Fitting a nanobody to a helical face of a C_GCAxxG_C_C family protein

The target, a C_GCAxxG_C_C family protein from a Bacteroidales bacterium, offers a mostly helical surface where hydrophobic side chains lie among glutamates, lysines and arginines. A binder has to cover the nonpolar parts while accommodating charges of both signs. All structures and outcomes here come from computational models, and none has been checked by experiment.

Target sequence: MNERVINKSKEYFNSGLGCAESVLLAITEAKNIQSELIPGIATGFCGGISRTNNMCGAVTGAIIAINLLYGRNKAGDPKEENFNKVQGFLEEFRKTFGTINCTELTGCDLSTESGREKFEVENINLKCTEFTGEATRIALEIIN

Starting nanobody sequence: EVQLVESGGGLVQAGGSLRLSCVASGITLGDGPNAWYRQPPGNERDWVATILDDLTFYADSVKGRFTVSRDNAKNTLYLQMNSLEPEDTATYYCWDSRNKIWGQGTLVTVSS

Modelled complex:
Amino acid sequence: MNERVINKSKEYFNSGLGCAESVLLAITEAKNIQSELIPGIATGFCGGISRTNNMCGAVTGAIIAINLLYGRNKAGDPKEENFNKVQGFLEEFRKTFGTINCTELTGCDLSTESGREKFEVENINLKCTEFTGEATRIALEIIN
Amino acid sequence: EVQLVESGGGLVQAGGSLRLSCVASGITLGDGPNAWYRQPPGNERDWVATILDDLTFYADSVKGRFTVSRDNAKNTLYLQMNSLEPEDTATYYCWDSRNKIWGQGTLVTVSS
């Protein structure tokens, strides 16, 4: 069981990394994938893609992790296995929380000062910690 | 032998309340997310609420009216539904994420 990896993703998030960075770093460490590009390739996906009210960063971080194991490097290589795994991840995450959109998950419009203030005042990071952990769990089930 | 069984559905007038129960057997609730879904007549199954650890999450359409809870000693998930509206008419399903199983559903009909 990958409970240690799930807990590491939550620890990374609570230490100040974004949700996408945290999911990616925890999974890649567990899979012994080392790169100076990790977790930095995930930074812009944090905050619902840089506070633009888009996909949850925990989700995009998990997609990057799946891509590192099942992605392609040449045009013409098959992409169907990767797409099937990503679709399965999205289906399961949506089953758990009803949506994959950051604003819908958090109730906060991070593009606005008032939305960012609401995020802090209402301790929405506690919910994002659980989105991070659950995204990590689902991705590990798919990667195994 | 592994199952989720919902109960507590029925006919209720608008403004009324119902409490749904979902009893698990063969598995333990609370080891991962547990959720309620509903399927309105002729529509797809929609997410309603989730409990994960001590945190609860709700669809916008039910916030402030519905409360999800779990009693680990009874291995039971609950959905308290208040201020019911005709739009809440649906078959309500229990979902356990860890074991990926659905209950059989319990029908809620809200009359206007």

Residues are numbered sequentially along each chain, without an antibody numbering scheme. Mutations are always in the binder, and each is tried on the reference, the best design so far.

The starting design serves as the initial reference. Its CDR2 residues L52, L55 and F57 lie against a target patch made of F97, L126, K127, E130 and F131. Binder Y37, W47 and T50 hydrogen-bond to the backbone of target K95 and T96, and in CDR3, W95 rests on target K95 while K100 pairs with target E141.

Trial 1 makes P33L in CDR1, and computed binding drops sharply. The proline sits against target T96 and E134, whereas the leucine variant has no reliable pose to inspect. Proline restricts the backbone, so this design may depend on it for loop shape. The reference stays.

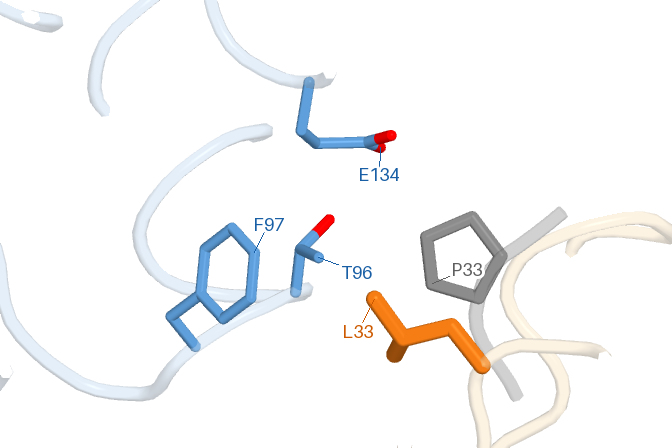
P33L near target T96, F97 and E134, with the old side chain gray, the new one orange and target residues blue. Throughout, dashed lines are the polar contacts of just the one model drawn; some don't hold up in repeat predictions, and the text doesn't count them.

Trial 2 combines A35V in CDR1 with S97P in CDR3, and the design ranks better. Valine just reaches target K95 and T96, where alanine has no consistent contact. Proline keeps serine's light touch on target E92 and T96 but leaves E134, and binder R98 comes near the like-charged target R137. These contacts explain little, though a fuller interface or a stiffer loop could help. Both mutations enter the reference.

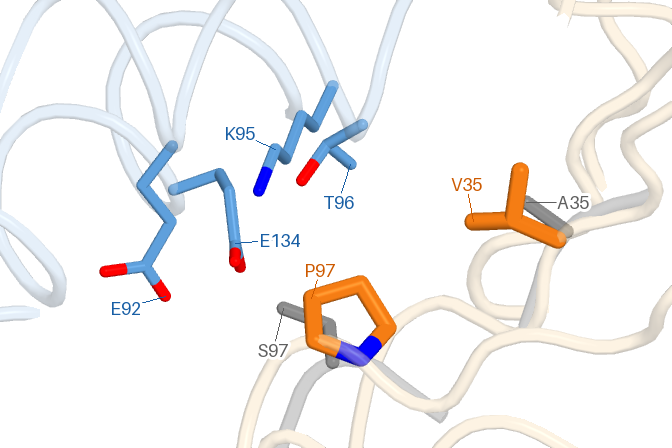
A35V and S97P with target E92, K95, T96 and E134.

Trial 3 introduces F57W in CDR2, and the modelled interaction gets much stronger. Tryptophan keeps phenylalanine's packing on target F97, K127 and F131 and adds a hydrogen bond to the backbone of target L105. The backbone of binder T56 also bonds to target K127, while binder W47 loses its bond to target T96. An indole offers both a broad face and an NH donor, which probably suits a hydrophobic patch edged by exposed backbone. F57W is carried forward.

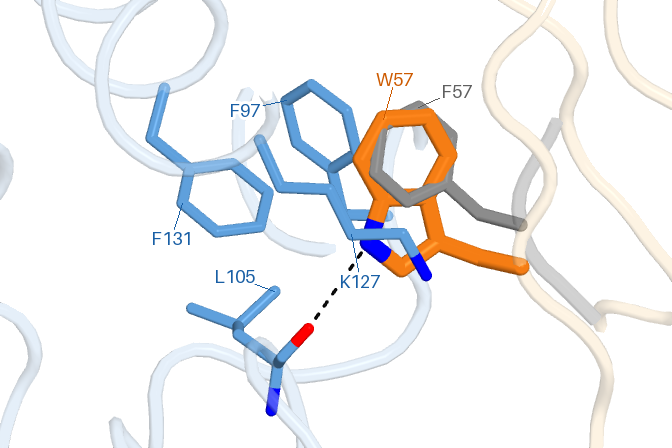
F57W with target F97, L105, K127 and F131.

Trial 4 pairs L52F and L55I in CDR2, which ranks far worse. Isoleucine contacts target L126 and K127 just as leucine does. Phenylalanine at 52 stays on target E130 but loses F97, and binder D53 now presses against E130, another acid. The lost hydrophobic contact is a plausible cost, although the two mutations cannot be separated. Neither is kept.

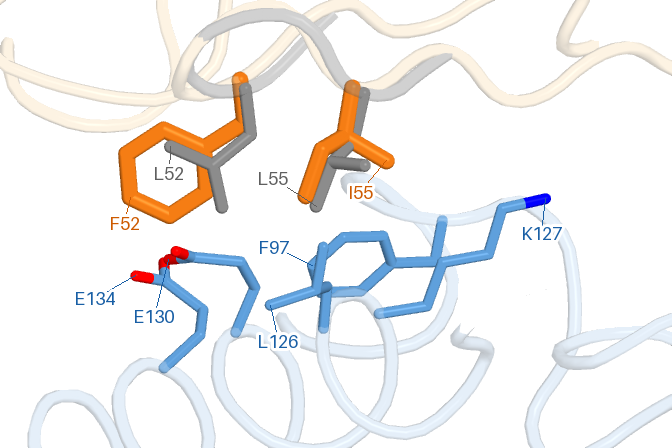
L52F and L55I with target F97, L126, K127, E130 and E134.

Trial 5 tries P33S with L52F and underperforms badly in silico. Serine only grazes target T96 and E134, which proline packs against, and F52 again misses target F97. A salt bridge that the reference makes between binder R98 and target E134 also disappears. Looser packing at both positions may contribute, and the pair is discarded.

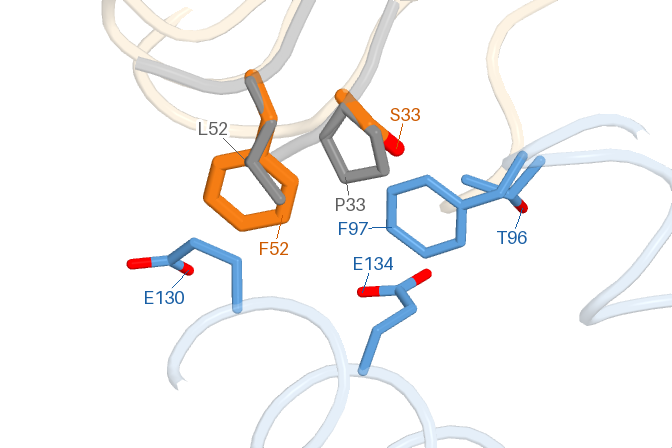
P33S and L52F with target T96, F97, E130 and E134.

In trial 6, W57Y makes the modelled interaction much weaker. Tyrosine still covers target F97, K127 and F131 but lacks the bond to the L105 backbone. Binder W47 regains its bond to target T96, and binder D53 pairs with target K10 and touches E130, without making up the loss. This single mutation suggests that the indole's shape and donor placement matter beyond aromatic character. W57 stays.

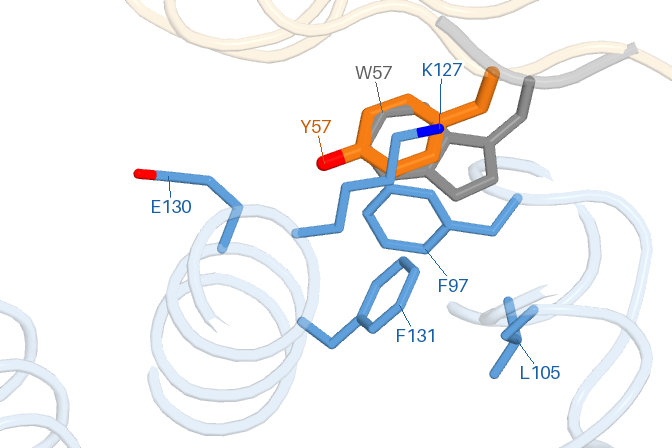
W57Y with target F97, L105, K127, E130 and F131.

Trial 7 makes W57L and, in CDR3, R98K, and computed binding goes down. Leucine retains target F97 and F131 but loses K127 and the L105 bond, and the binder's T56 bond goes too. Lysine lies against target R137 without arginine's salt bridge to E134. Binder T50 and L55 pick up packing on target T96 and F131 respectively, apparently too little to compensate. The reference is unchanged.

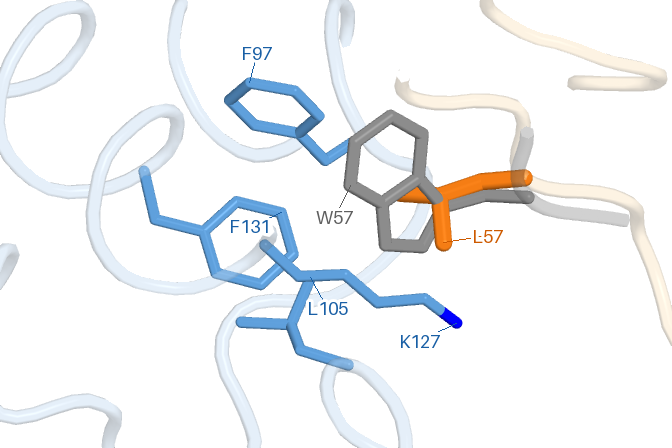
W57L with target F97, L105, K127 and F131.

Trial 8 tests T56E in CDR2, which ranks about the same. Either residue bonds to target K127 through its backbone, so the side chain probably matters little, and the new charge finds no partner. The reference keeps threonine.

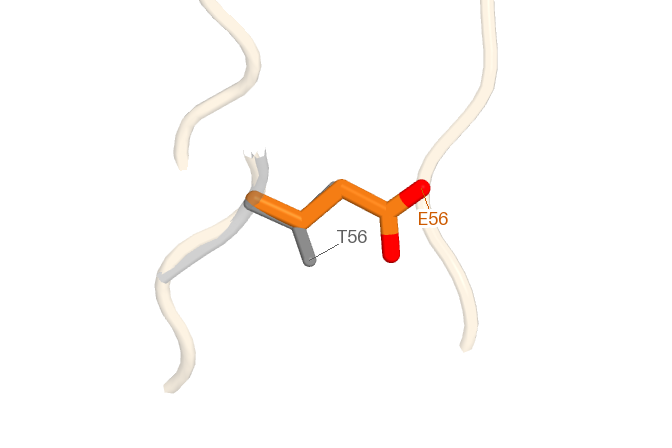
T56E, with no target residue near enough to be drawn.

Trial 9 brings together T50Y and W57I in CDR2, and the design ranks far worse. In the reference, T50 bonds to the target T96 backbone and touches F97, which W57 also covers. The variant cannot be placed with confidence. Crowding by tyrosine and loss of the indole are both possible causes, and neither mutation is adopted.

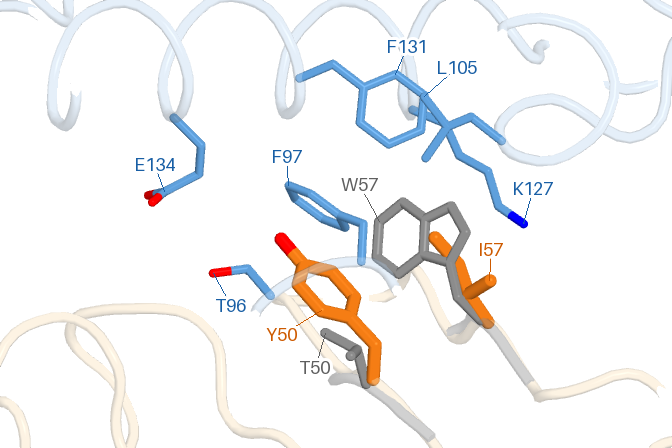
T50Y and W57I laid onto the reference pose, with target T96, F97, L105, K127, F131 and E134.

With T50S and L52R in trial 10, the modelled interaction gets weaker. Serine preserves the bond to the target T96 backbone, but both positions lose target F97. Arginine forms a salt bridge with target E130 while approaching the positive K10, and binder V35 settles against target T96. An exposed ion pair near a like charge may be a poor trade for nonpolar packing. The reference holds.

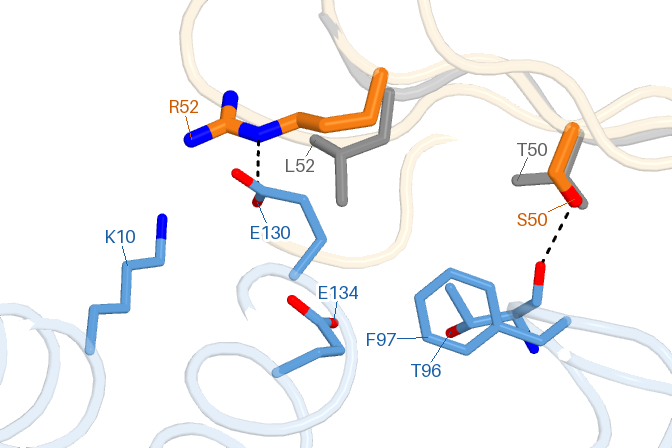
T50S and L52R with target K10, T96, F97, E130 and E134.

Trial 11 combines L52F and W57L, and computed binding falls steeply. This time F52 does reach target F97 as well as E130, so losing F97 cannot account for every design carrying it. L57 packs on target F97, L105 and F131, but gives up K127 and the L105 hydrogen bond, and binder T56 loses its bond. Added packing from binder V35 and L55 does not rescue the design, which is dropped.

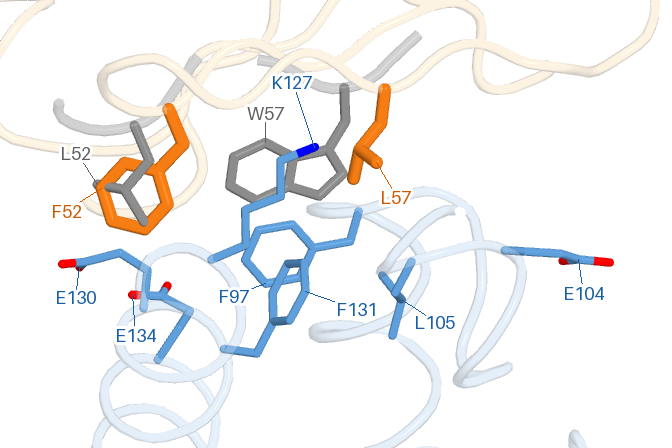
L52F and W57L with target F97, E104, L105, K127, E130, F131 and E134.

Trial 12 changes CDR3 with W95D and R98Q and underperforms in silico. Tryptophan rests on target K95, but aspartate makes no lasting contact despite its complementary charge. Glutamine stays against target R137 and forfeits the salt bridge to E134. Binder P97 also leaves target T96, and binder K100 loses a salt bridge to target E92, suggesting that the loop as a whole loosens. Both mutations are set aside.

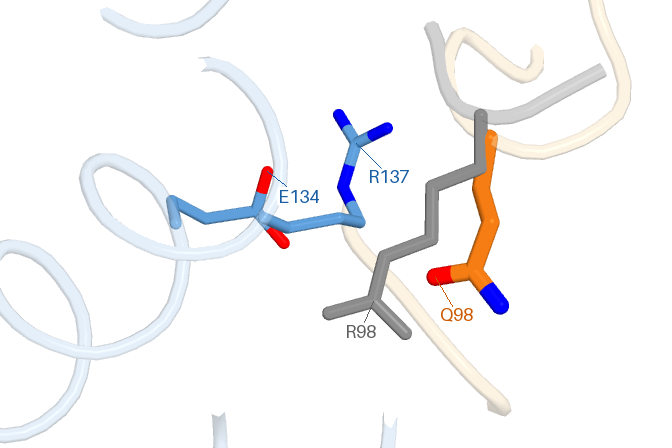
R98Q with target E134 and R137.

Trial 13 makes P33V alone, and it ranks worse. Valine merely brushes target T96 and E134, where proline packs closely. Since valine is similarly small and nonpolar, the ring's particular shape may be what fits in this design. Proline remains.

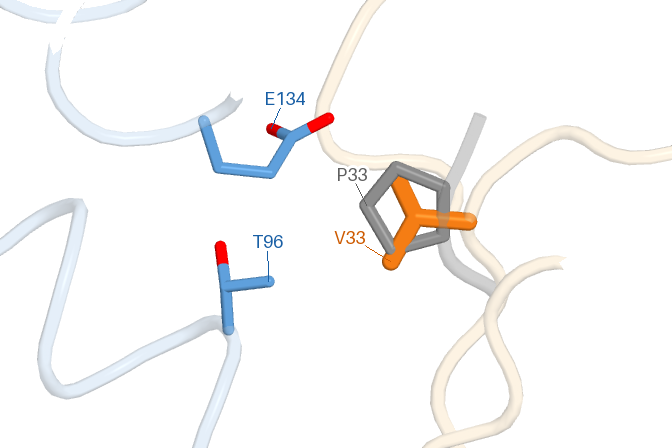
P33V with target T96 and E134.

Trial 14 pairs L52I with the reversion W57F, and the modelled interaction weakens greatly. Both side chains keep the same packing partners, but the bond to target L105 vanishes. Binder L55 and T56 lose target K127, and binder R98 switches its salt bridge from target E134 to E3. This agrees with the earlier preference for tryptophan, though isoleucine may share the blame. The reference stands.

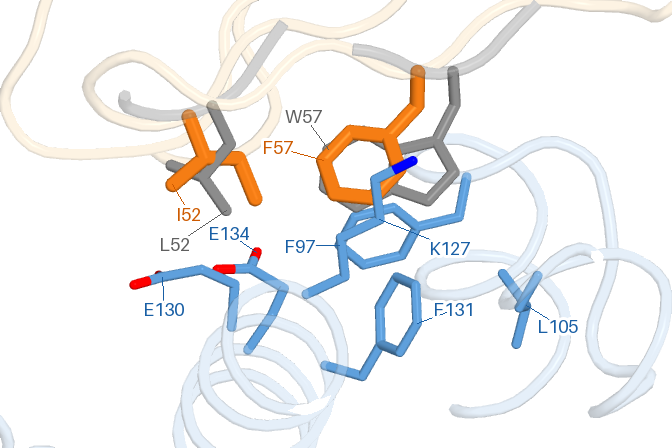
L52I and W57F with target F97, L105, K127, E130, F131 and E134.

Trial 15 introduces D53S in CDR2 and R98W in CDR3, and it outperforms the reference in silico. Aspartate sits near the negative target E130, whereas serine touches it and hydrogen-bonds to it. Arginine pairs with target E134 but lies beside the positive R137, whereas tryptophan packs on both and hydrogen-bonds to E134. Each swap plausibly relieves repulsion while providing a polar contact, though their separate shares are unknown. Both join the reference.

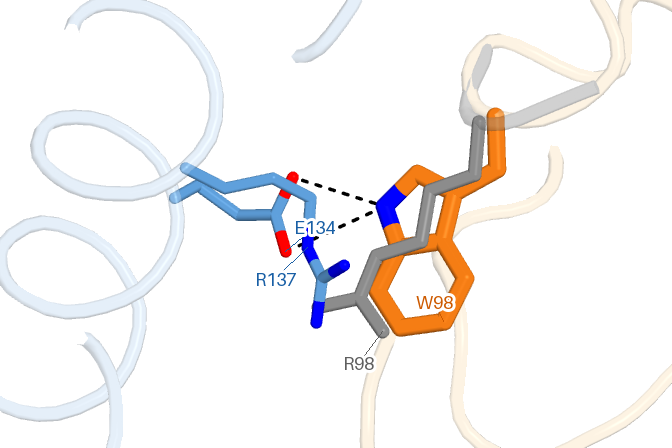
R98W with target E134 and R137.

Trial 16 revisits P33L, and computed binding is essentially unchanged. Leucine keeps target T96 but not E134. Binder W95 gains target E92, while binder L52 loses target F97 and S53 loses target E130. The contacts do not explain the contrast with trial 1, but the cost of this mutation evidently depends on the rest of the design. The reference retains proline.

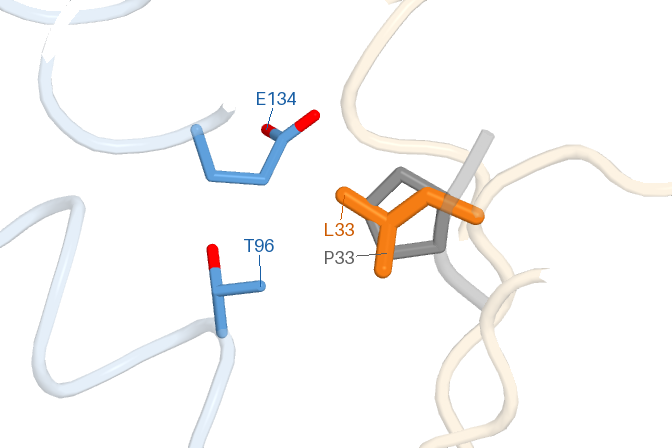
P33L with target T96 and E134.

Trial 17 tries L52I and P97F, and the result ranks far worse. Isoleucine keeps target F97 and E130 but misses E134, which leucine now reaches. Phenylalanine trades proline's contact with target T96 for E92, R137 and I138. Binder T50 gains packing on target T96, but binder S53 and W98 lose their hydrogen bonds to the target glutamates. The new ring may be displacing its neighbours, and the pair is rejected.

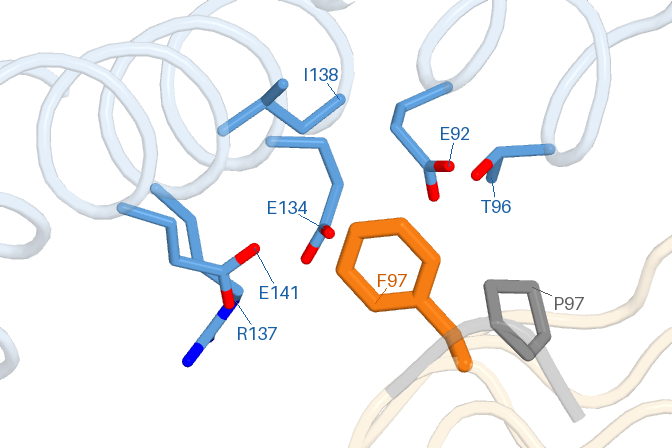
P97F with target E92, T96, E134, R137, I138 and E141.

Trial 18 enlarges two side chains with V35I and L52W, and computed binding goes far down. Their partners are unchanged: target T96 for position 35, and target F97, E130 and E134 for position 52. However, binder P33 loses target E134 and binder S53 loses target E130, so the extra bulk may hold nearby residues off the surface. Neither mutation is kept.

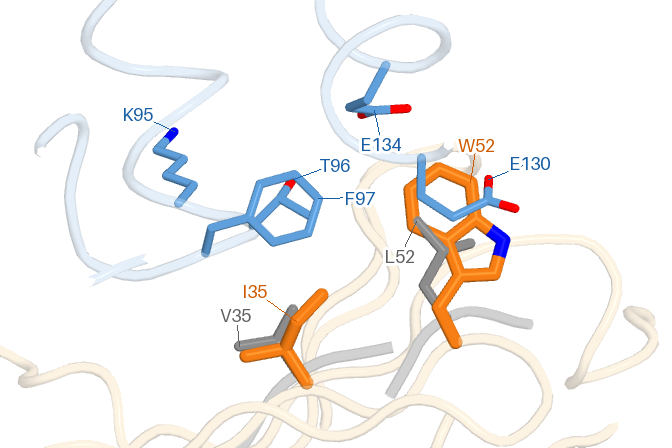
V35I and L52W with target K95, T96, F97, E130 and E134.

The best design is therefore the one from trial 15, carrying A35V, D53S, F57W, S97P and R98W. It ranks far better than the start, and its interface is predicted with confidence.

Final nanobody sequence: EVQLVESGGGLVQAGGSLRLSCVASGITLGDGPNVWYRQPPGNERDWVATILSDLTWYADSVKGRFTVSRDNAKNTLYLQMNSLEPEDTATYYCWDPWNKIWGQGTLVTVSS

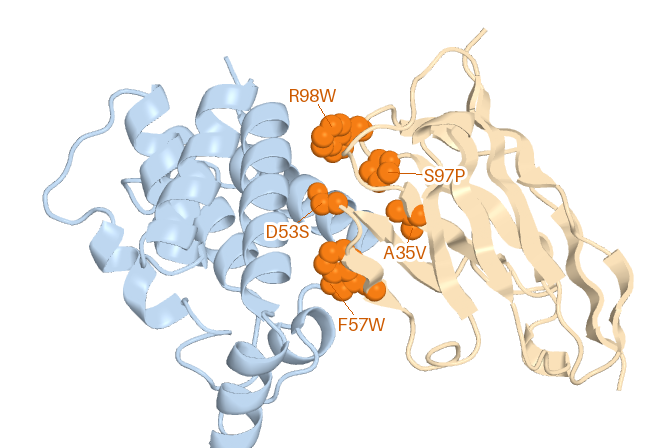
The final complex, with the target pale blue, the binder pale orange and side chains that differ from the start as orange spheres.

The predictions favor a binder that covers the target's F97 patch and hydrogen-bonds around its edges. The clearest preference is tryptophan at binder position 57, lying on target F97, K127 and F131 and bonding to the L105 backbone. Leucine is favored at binder 52, since every design replacing it ranks lower, although each also carries another mutation. Binder T50 and Y37 supply bonds to the target backbone, L55 and W95 add packing, and position 56 accepts either threonine or glutamate.

Near target T96, the models favor compact binder residues: valine at 35 and proline at 97, tested together, and proline at 33, where the preference depends on context. Beside target E130, E134 and R137, they favor the neutral donors S53 and W98, also tested together, while binder K100 pairs with target E92 and E141. The changes to avoid, on these predictions, are giving up the indole at binder 57, adding bulk at 50, 52 or 97, and placing a charge next to a like charge on the target.